# A nanobody against the thiol-disulfide oxidoreductase ResA

The surface covered by this nanobody lay near the C-terminus of ResA, a thiol-disulfide oxidoreductase from Gammaproteobacteria. It consisted of a helix rich in tryptophan and leucine, the phenylalanine ending the chain, and a neighbouring strand. All structures and effects on binding described here were computed, not measured.

Target sequence: MPADPQLQLTDYQGQMVDIEALSHESPVLVYFWGTWCPICSTTSPKVNSLAESGSYPVVSIAVQSGSNQDIEQFMTEHSYSFTTINDEAGKIFSDWEGQVTPSYVVLKDGEMKQGLTGIQPEWSLRLRLWLSSLF

Starting nanobody: QVQLQESGGGLVQAGGSLRLSCAASGRNPSPDVQAWFRQTPGKEREFVAAINWKGSRTLYADSVKGRLTISRGNAKNTVSLQMNVLKPDDTAVYYCAAFFVDGGGILMYWGQGTQVTVSS

Folding the sequences together gives this model.
């Protein structure tokens, strides 16, 4: 992950998401995935459950998953509610030096504290966010 | 380095209680976090509970919330897991874990495990 990724982004509904500001109040989970990603179908429900708990902000980045309308339809069909940035061209993922999906980044105070890839159970993500909140 | 030793496991009837303990020792016996995990044969290790050094912050898995309580033990560098209203599904090897949080990462150390068996 680069030292200074862009942290002010716009979600698929046109709302500004200031990840840096969020990260100064609480650890933030940044989740890279795609609608085409088979492993993500296993992990996205767990990320969604974490987001719905309200314990930590979750910002997802949907990589190369179509138009804003395609994202909206997918989110509705799967009942996902997590805040989602449409990275239609994959440029955000590339600028963050992402290589695989699913990927997870924990940010606190504008800094990347931890990075993970692959299948993660909800408790693993929650524990890492909790640990980042202690320091 | 830290060494972790679990104790207090055993056989108990459903609905009963057990108290597990974990003592930390060694060169650096004061981890930032101590935690409990459990594992049944053929399944991956599962998080149960965690507590920070001061004992002021705790985290629980949803499956055990309200029944299991992590706390600092009476002895120095110990943590306890009070296990109430035990169910057969709580049968597992329980592992103590210690986490040292360093600026760039997390160091994790594990105990040997203690068996808890809950019979109906």
């Amino acid at each position: 992950m680069p030292a200074d990724p862009q942290l002010q982004l716009t979600d698929y509904q046109g709302q500004m998401v200031d990840i840096e500001a969020l990260s100064h109040e609480s650890p933030v989970l940044v989740y890279f995935w795609g609608t085409w990603c088979p492993i993500c179908s296993t992990t996205s429900p767990k990320v969604n459950s974490l987001a719905e708990s309200g314990s930590y902000p979750v910002v997802s980045i949907a990589v190369q998953s179509g138009s804003n309308q395609d994202i909206e339809q997918f989110m509705t069909e799967h009942s996902y509610s997590f805040t989602t940035i449409n990275d239609e061209a994959g440029k955000i993922f590339s600028d963050w030096e992402g290589q695989v999906t699913p990927s997870y980044v924990v940010l606190k105070d504008g800094e990347m504290k931890q990075g993970l890839t692959g299948i993660q159970p909800e408790w693993s993500l929650r524990l890492r966010l909790w640990l980042s909140s202690l320091f | 380095q830290v060494q972790l030793q679990e104790s207090g496991g055993g056989l108990v009837q459903a609905g009963g209680s057990l108290r597990l303990s974990c003592a930390a020792s060694g060169r650096n016996p004061s981890p930032d976090v101590q935690a409990w995990f459990r594992q049944t044969p053929g399944k991956e290790r599962e998080f149960v509970a965690a507590i920070n050094w001061k004992g002021s912050r705790t985290l629980y898995a949803d499956s055990v919330k309200g029944r299991l309580t992590i706390s600092r033990g009476n002895a120095k560098n110990t943590v306890s897991l009070q296990m109430n209203v035990l169910k057969p599904d709580d049968t597992a090897v329980y592992y103590c874990a210690a986490f040292f949080v360093d600026g760039g990462g997390i160091l994790m150390y594990w105990g040997q495990g203690t068996q808890v068996t809950v019979s109906s």

Residues are numbered sequentially along each chain, without an antibody numbering scheme. Every mutation was in the nanobody, and each trial was compared with the parent sequence, the best design up to that point.

At the outset, the nanobody's framework residues Phe37 and Phe47 met the target's Trp123. CDR1 and CDR2 covered the helix from Leu127 to the terminal Phe135, while CDR3 reached from the helix to Gln114 on the strand.

## R57M and T58L

In CDR2, Arg57 donated a hydrogen bond to the target's Ser133 and lay against Leu134, while Thr58 only grazed Trp130. Replacing both was predicted to be harmful. Met57 touched Trp130 and Leu134, Leu58 remained peripheral, and the nanobody's Ile106 left Gln114. The added nonpolar contact may not have repaid these changes and the lost hydrogen bond, so the parent sequence was kept.

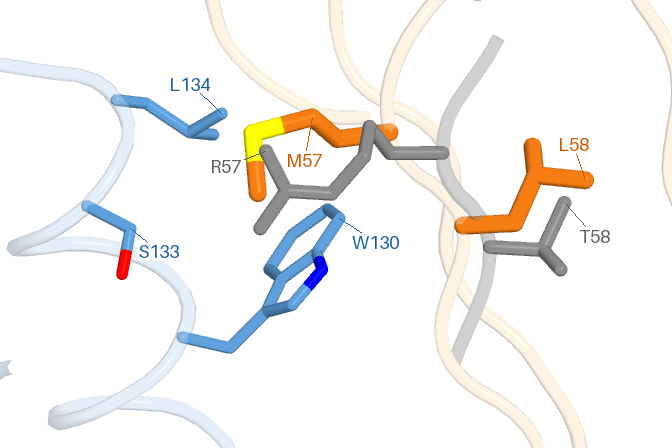
R57M and T58L near the target's Trp130, Ser133 and Leu134, with old side chains gray, new ones orange and target residues blue. Each close-up shows one of several predicted models, with close polar atoms joined by dashes; the description keeps to bonds found in a majority of the models.

## R57V and I106Y

Arg57 was next exchanged together with CDR3's Ile106, which rested on the target's Gln114 and Leu131. This pair was predicted to be harmful and was dropped. Val57 reached Trp130 and Leu134 but could not bond to Ser133. Tyr106 found no new partners, and the nanobody's Phe99 lost Leu127, perhaps because the larger ring disturbed the loop.

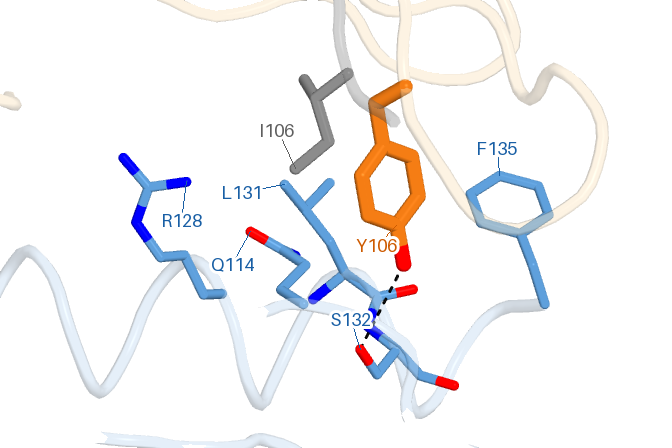
I106Y with the target's Gln114, Arg128, Leu131, Ser132 and Phe135.

## N52V and T58S

Asn52 of CDR2 lay against the target's Leu134, and Thr58 sat at the fringe of Trp130. The two mutations were predicted to be harmless, though without benefit, and were not retained. Val52 moved onto Trp130 and Phe135, while Ser58 stayed marginal. Losses elsewhere may have cancelled any gain: Val33 left Trp130, Leu59 left Leu127, and Arg57 gave up its hydrogen bond.

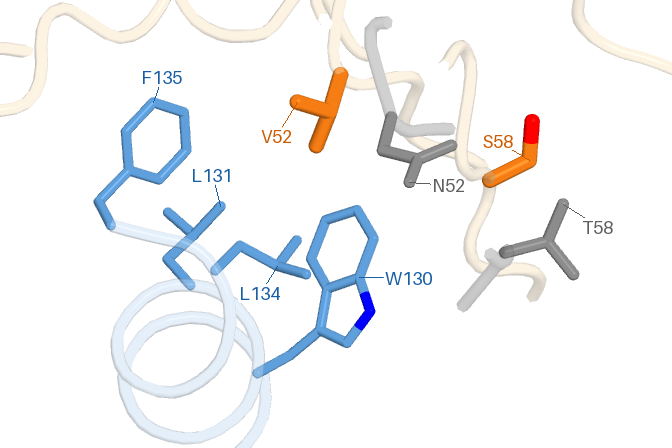
N52V and T58S beside the target's Trp130, Leu131, Leu134 and Phe135.

## N52T and G104R

This trial changed Asn52, on the target's Leu134, along with Gly104 of CDR3, which scarcely reached Lys113. The combination was predicted to be helpful and became the parent sequence. Thr52 settled against Trp130, Arg104 found no stable partner, and Arg57 lost its bond to Ser133. Threonine's methyl group plausibly suited the indole ring, although the trial did not separate the two mutations.

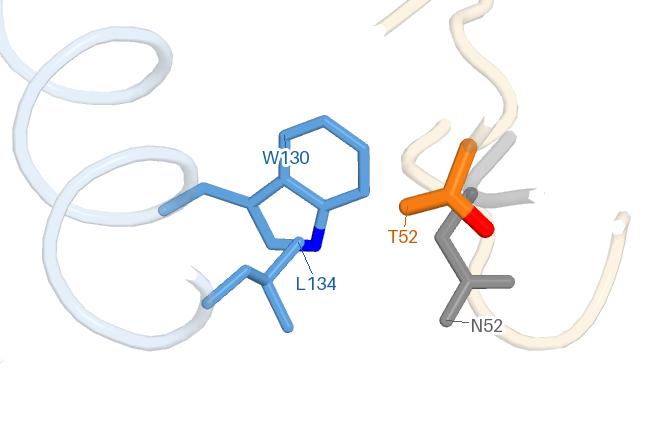
N52T next to the target's Trp130 and Leu134.

## A50W and F99M

The small Ala50 of CDR2 faced the target's Trp130, and Phe99 of CDR3 covered Leu127. Prediction marked their joint replacement as very harmful, and it was discarded. Trp50 touched Trp123, Leu127 and Trp130, and Met99 kept Leu127, but the whole nanobody shifted. Despite new contacts from Ile106 and Met108, Leu59 lost Leu127, Val101 lost Phe135 and Ile106 lost Gln114. An indole probably needed more room than the alanine site offered.

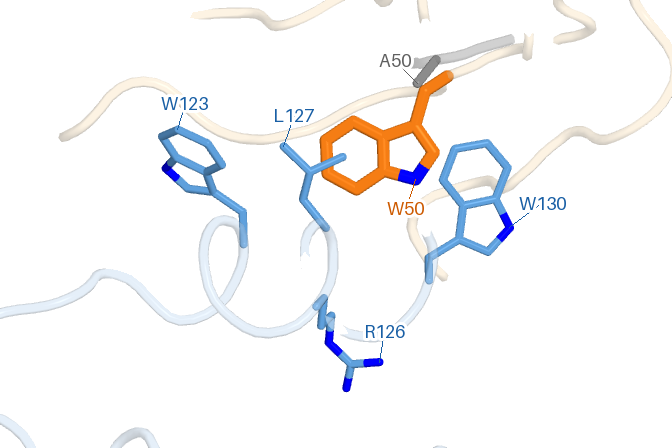
A50W among the target's Trp123, Arg126, Leu127 and Trp130.

## R57L and L59W

Arg57 now touched only the target's Leu134, while nearby Leu59 spanned Leu127 and Trp130. Leucine and tryptophan in these positions were predicted to be harmful, leaving the parent sequence in place. Leu57 kept Leu134, and Trp59 added Arg126 to the existing partners. The contacts did not explain the decline.

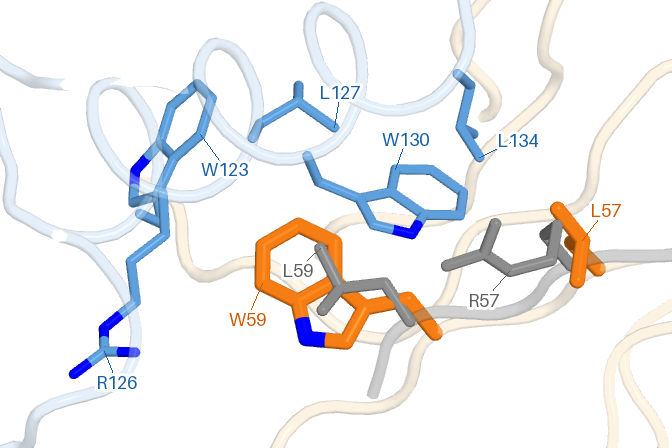
L59W and R57L along the target's Trp123, Arg126, Leu127, Trp130 and Leu134.

## R57D

A single mutation reversed the charge of Arg57, the neighbour of the target's Leu134. It was predicted to be helpful and was carried forward. Asp57 still touched Leu134 and formed no salt bridge, while the nanobody's Val101 slipped off Leu131. Nothing in these contacts accounted for the gain. Possibly the long, cationic arginine had been a poor match for this edge of the site.

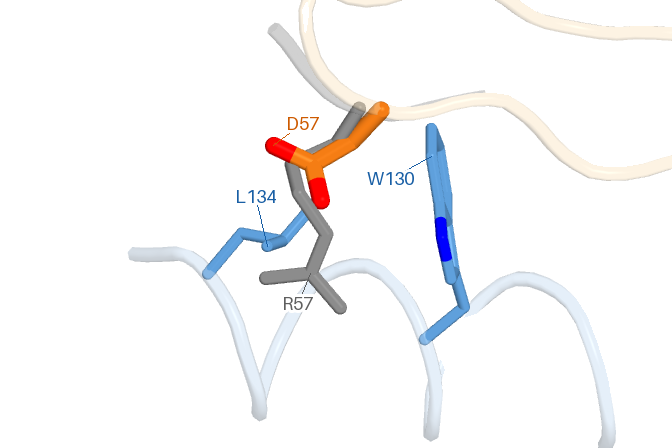
R57D near the target's Trp130 and Leu134.

## D32Y and L59E

Asp32 of CDR1 rested on the target's Phe135, and Leu59 on Leu127 and Trp130. Changing them together was predicted to be very harmful, and neither mutation was kept. Tyr32 stayed on Phe135. Glu59 formed a salt bridge with Arg126 and held Trp130, but abandoned Leu127. Met108 gained Trp123, whereas Val33 lost Leu131 and both Val33 and Val101 lost Phe135. An ion pair apparently could not replace so much nonpolar packing.

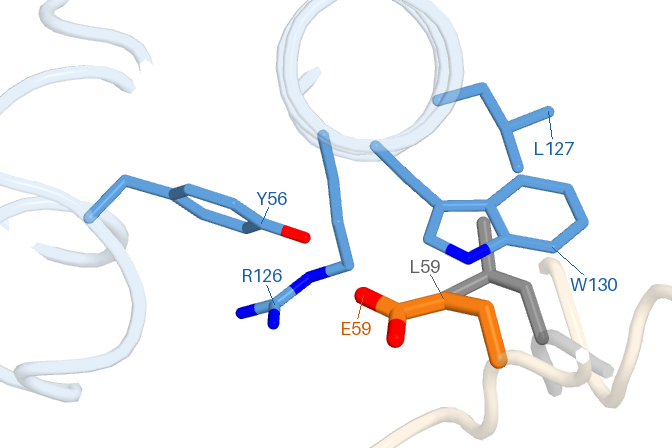
L59E with the target's Tyr56, Arg126, Leu127 and Trp130.

## R104G

Arg104, which by now leaned on the target's Met112, was returned to glycine. The reversion was predicted to be harmless, and the parent sequence kept its arginine. Gly104 only brushed Lys113 and Gln114. The side chain thus seemed to contribute little, which pointed to N52T as the likelier source of the earlier joint gain.

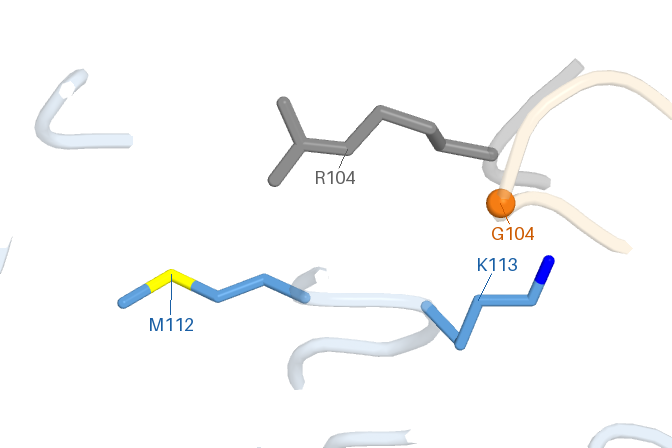
R104G beside the target's Met112 and Lys113.

## F99I

Phe99, on the target's Leu127, was replaced alone by isoleucine. The mutation was predicted to be very helpful and entered the parent sequence. Ile99 kept Leu127 while the contacts around it rearranged. Val101 regained Leu131 as Val33 left it, and Ile106 let go of Gln114 and Leu131. Arg104 gained Lys113 and a backbone-to-backbone hydrogen bond with the target's Gly115. The smaller, branched side chain may have let CDR3 seat itself better along the strand.

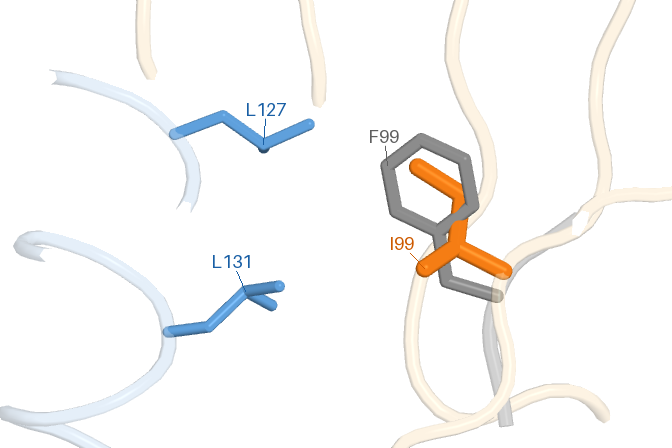
F99I facing the target's Leu127 and Leu131.

## L59G and V101T

Leu59 covered the target's Leu127 and Trp130, and Val101 bridged Leu131 and Phe135. The double mutation was predicted to be very harmful and was set aside. Gly59 hardly reached Trp130, and Thr101 kept only Leu131. Val33 traded Phe135 for Leu131, and Gly105 lost its backbone hydrogen bond to Gln114. Met108 gained Trp123 and the nanobody's Glu44 paired with the target's Lys46, but these contacts seemingly could not make up for weakening two hydrophobic patches.

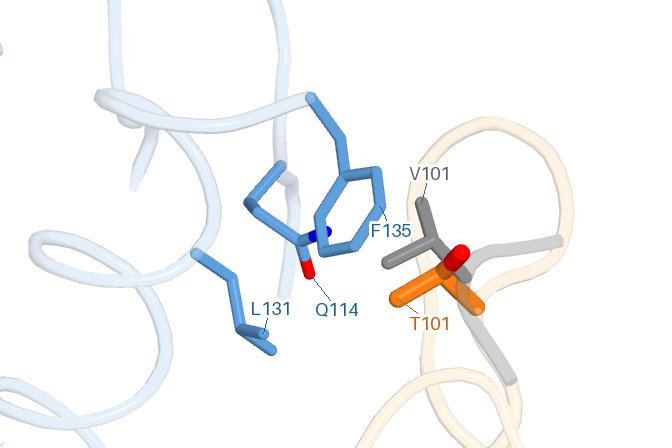
V101T near the target's Gln114, Leu131 and Phe135.

## T58Q and G103R

Both residues were peripheral, with Thr58 skimming the target's Trp130 and Gly103 skimming Lys113 and Gln114. Enlarging them was predicted to be harmless but brought no advantage, so the parent sequence stood. Gln58 remained marginal and Arg103 had no lasting contact, while Val33 gained Leu131 and Arg104 lost Lys113. Both new side chains probably lay mostly in solvent.

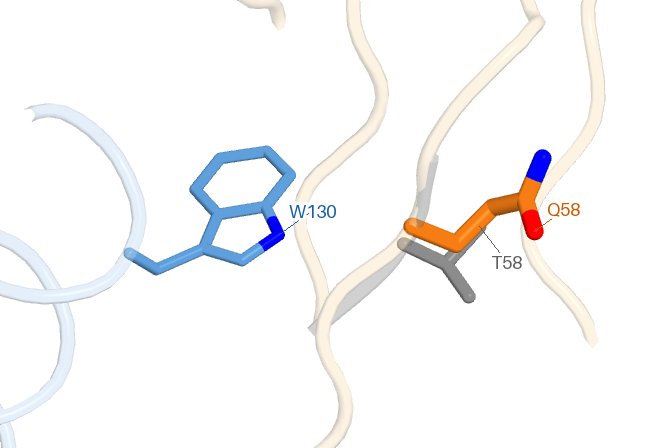
T58Q beside the target's Trp130.

## D32E

Asp32, against the target's Phe135, was lengthened by one methylene group. The change was predicted to be harmless and was not adopted. Glu32 kept the same partner, and Val33 took over Leu131 from Val101. Either acid appeared to fit at this end of the helix.

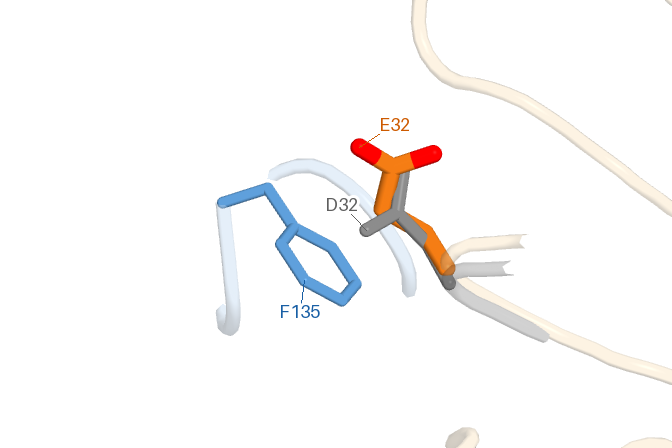
D32E next to the target's Phe135.

## D57Y

Asp57, touching the target's Leu134, gave way to an aromatic residue. Tyrosine was predicted to be harmless here, with no gain to displace the parent sequence. It touched the same leucine and altered no other contact. The earlier benefit of aspartate therefore seemed not to require a negative charge.

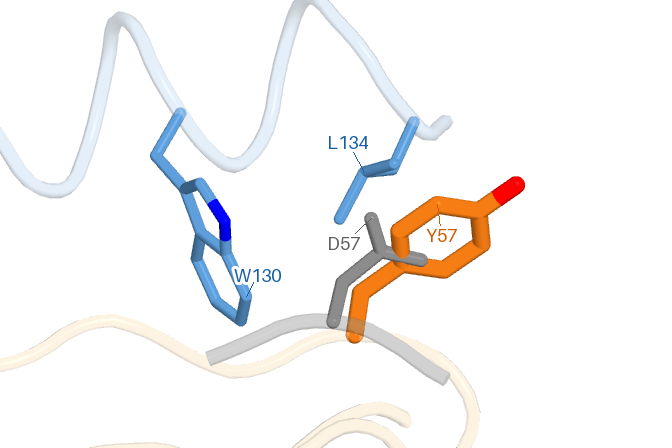
D57Y near the target's Trp130 and Leu134.

## A50R

Ala50, facing the target's Trp130, was changed alone to arginine. This was predicted to be very harmful and was rejected. No reliable binding arrangement emerged, so new contacts could not be assigned. Taken with the trial containing A50W, the result suggested a tight space with no room for a large side chain.

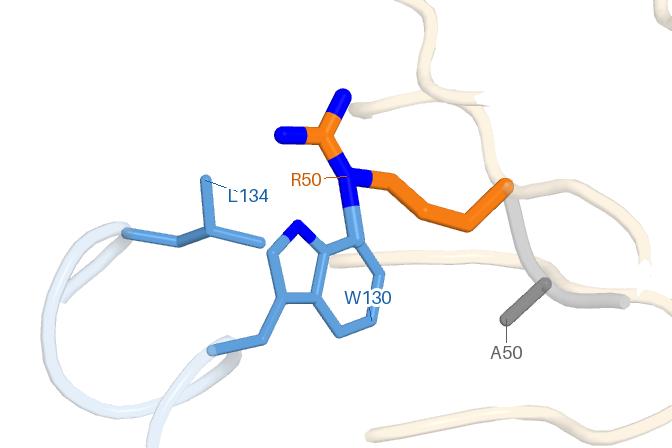
A50R with the target's Trp130 and Leu134.

## R104Y

Arg104 lay along the target's Met112 and Lys113, its backbone bonded to that of Gly115. The swap to tyrosine was predicted to be harmless, and arginine was retained. Tyr104 preserved all these interactions and added Gln114. Such tolerance was consistent with a contact made chiefly through the main chain.

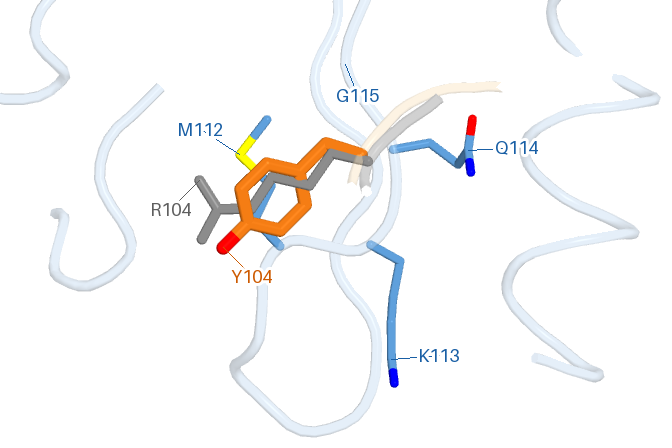
R104Y along the target's Met112, Lys113, Gln114 and Gly115.

## I106N

Ile106, now resting on the target's Arg128, was replaced by a polar residue of similar size. Asparagine was predicted to be harmful and was not kept. It formed a hydrogen bond to Gln114, but Arg104 lost Lys113, and the backbone bonds from Arg104 to Gly115 and from Gly105 to Gln114 both disappeared. The new bond probably came at the expense of the loop's alignment with the strand.

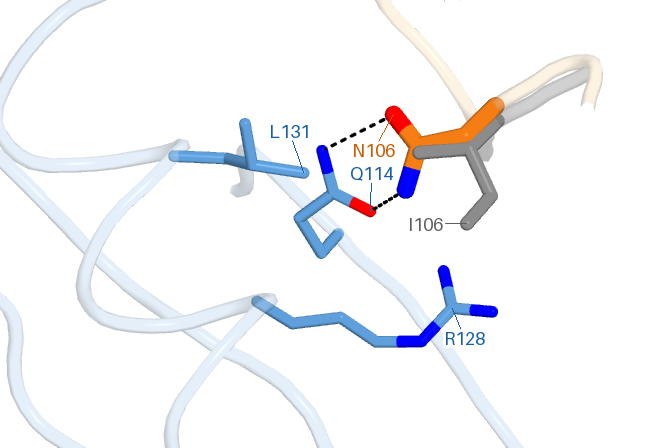
I106N among the target's Gln114, Arg128 and Leu131.

## G105F and I106F

Gly105 bonded through its backbone to the target's Gln114, and Ile106 leaned on Arg128. Two phenylalanines here were predicted to be harmful, so the parent sequence was unchanged. Phe106 touched Gln114, Arg128 and Leu131, but Phe105 only grazed Gln114. Arg104 lost Met112 and shifted its backbone bond from Gly115 to Gln114. Val33 replaced Val101 on Leu131, and Leu59 gained Arg126. The rings may have forced the loop out of register.

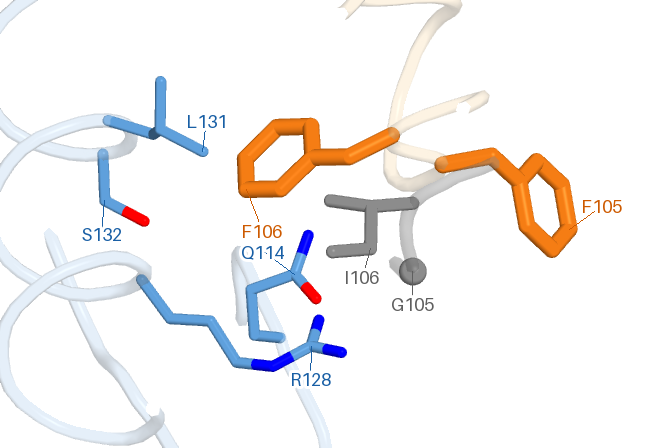
I106F and G105F near the target's Gln114, Arg128, Leu131 and Ser132.

## The resulting design

The best design carried N52T, R57D, F99I and G104R. It was predicted to be a large improvement on the starting nanobody, and its interface was modelled with confidence.

Final nanobody: QVQLQESGGGLVQAGGSLRLSCAASGRNPSPDVQAWFRQTPGKEREFVAAITWKGSDTLYADSVKGRLTISRGNAKNTVSLQMNVLKPDDTAVYYCAAIFVDGRGILMYWGQGTQVTVSS

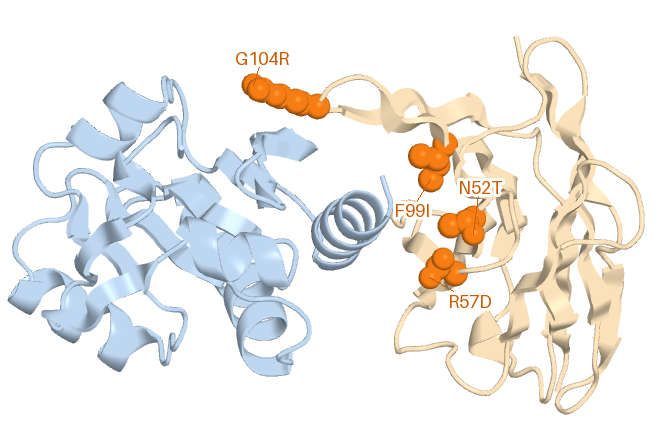
The whole final complex, with the target pale blue, the nanobody pale orange and side chains that differ from the start as orange spheres.

## What ResA asks of a binder

The predictions favored compact, largely nonpolar side chains against the target helix. The nanobody's Val33, Ala50, Thr52 and Leu59 surrounded Trp130. Leu59 and Ile99 covered Leu127, and Val101 bridged Leu131 and Phe135. Isoleucine in place of phenylalanine at position 99 gave the largest predicted gain. Framework Phe37 and Phe47 covered Trp123 but were never varied.

Along the target strand, the models favored backbone hydrogen bonds from nanobody positions 104 and 105 to Gly115 and Gln114, with glycine at 105 and isoleucine at 106. Positions 32, 58, 103 and 104 allowed some variety, and position 57 accepted aspartate or tyrosine.

The predictions argued against large residues at position 50 and against asparagine at 106. Aromatic residues at 106 and departures from Leu59 or Val101 also fared poorly, although they were tested only in pairs. Extra contacts or salt bridges did not pay when they came with the loss of helix packing or of the backbone bonds to the strand.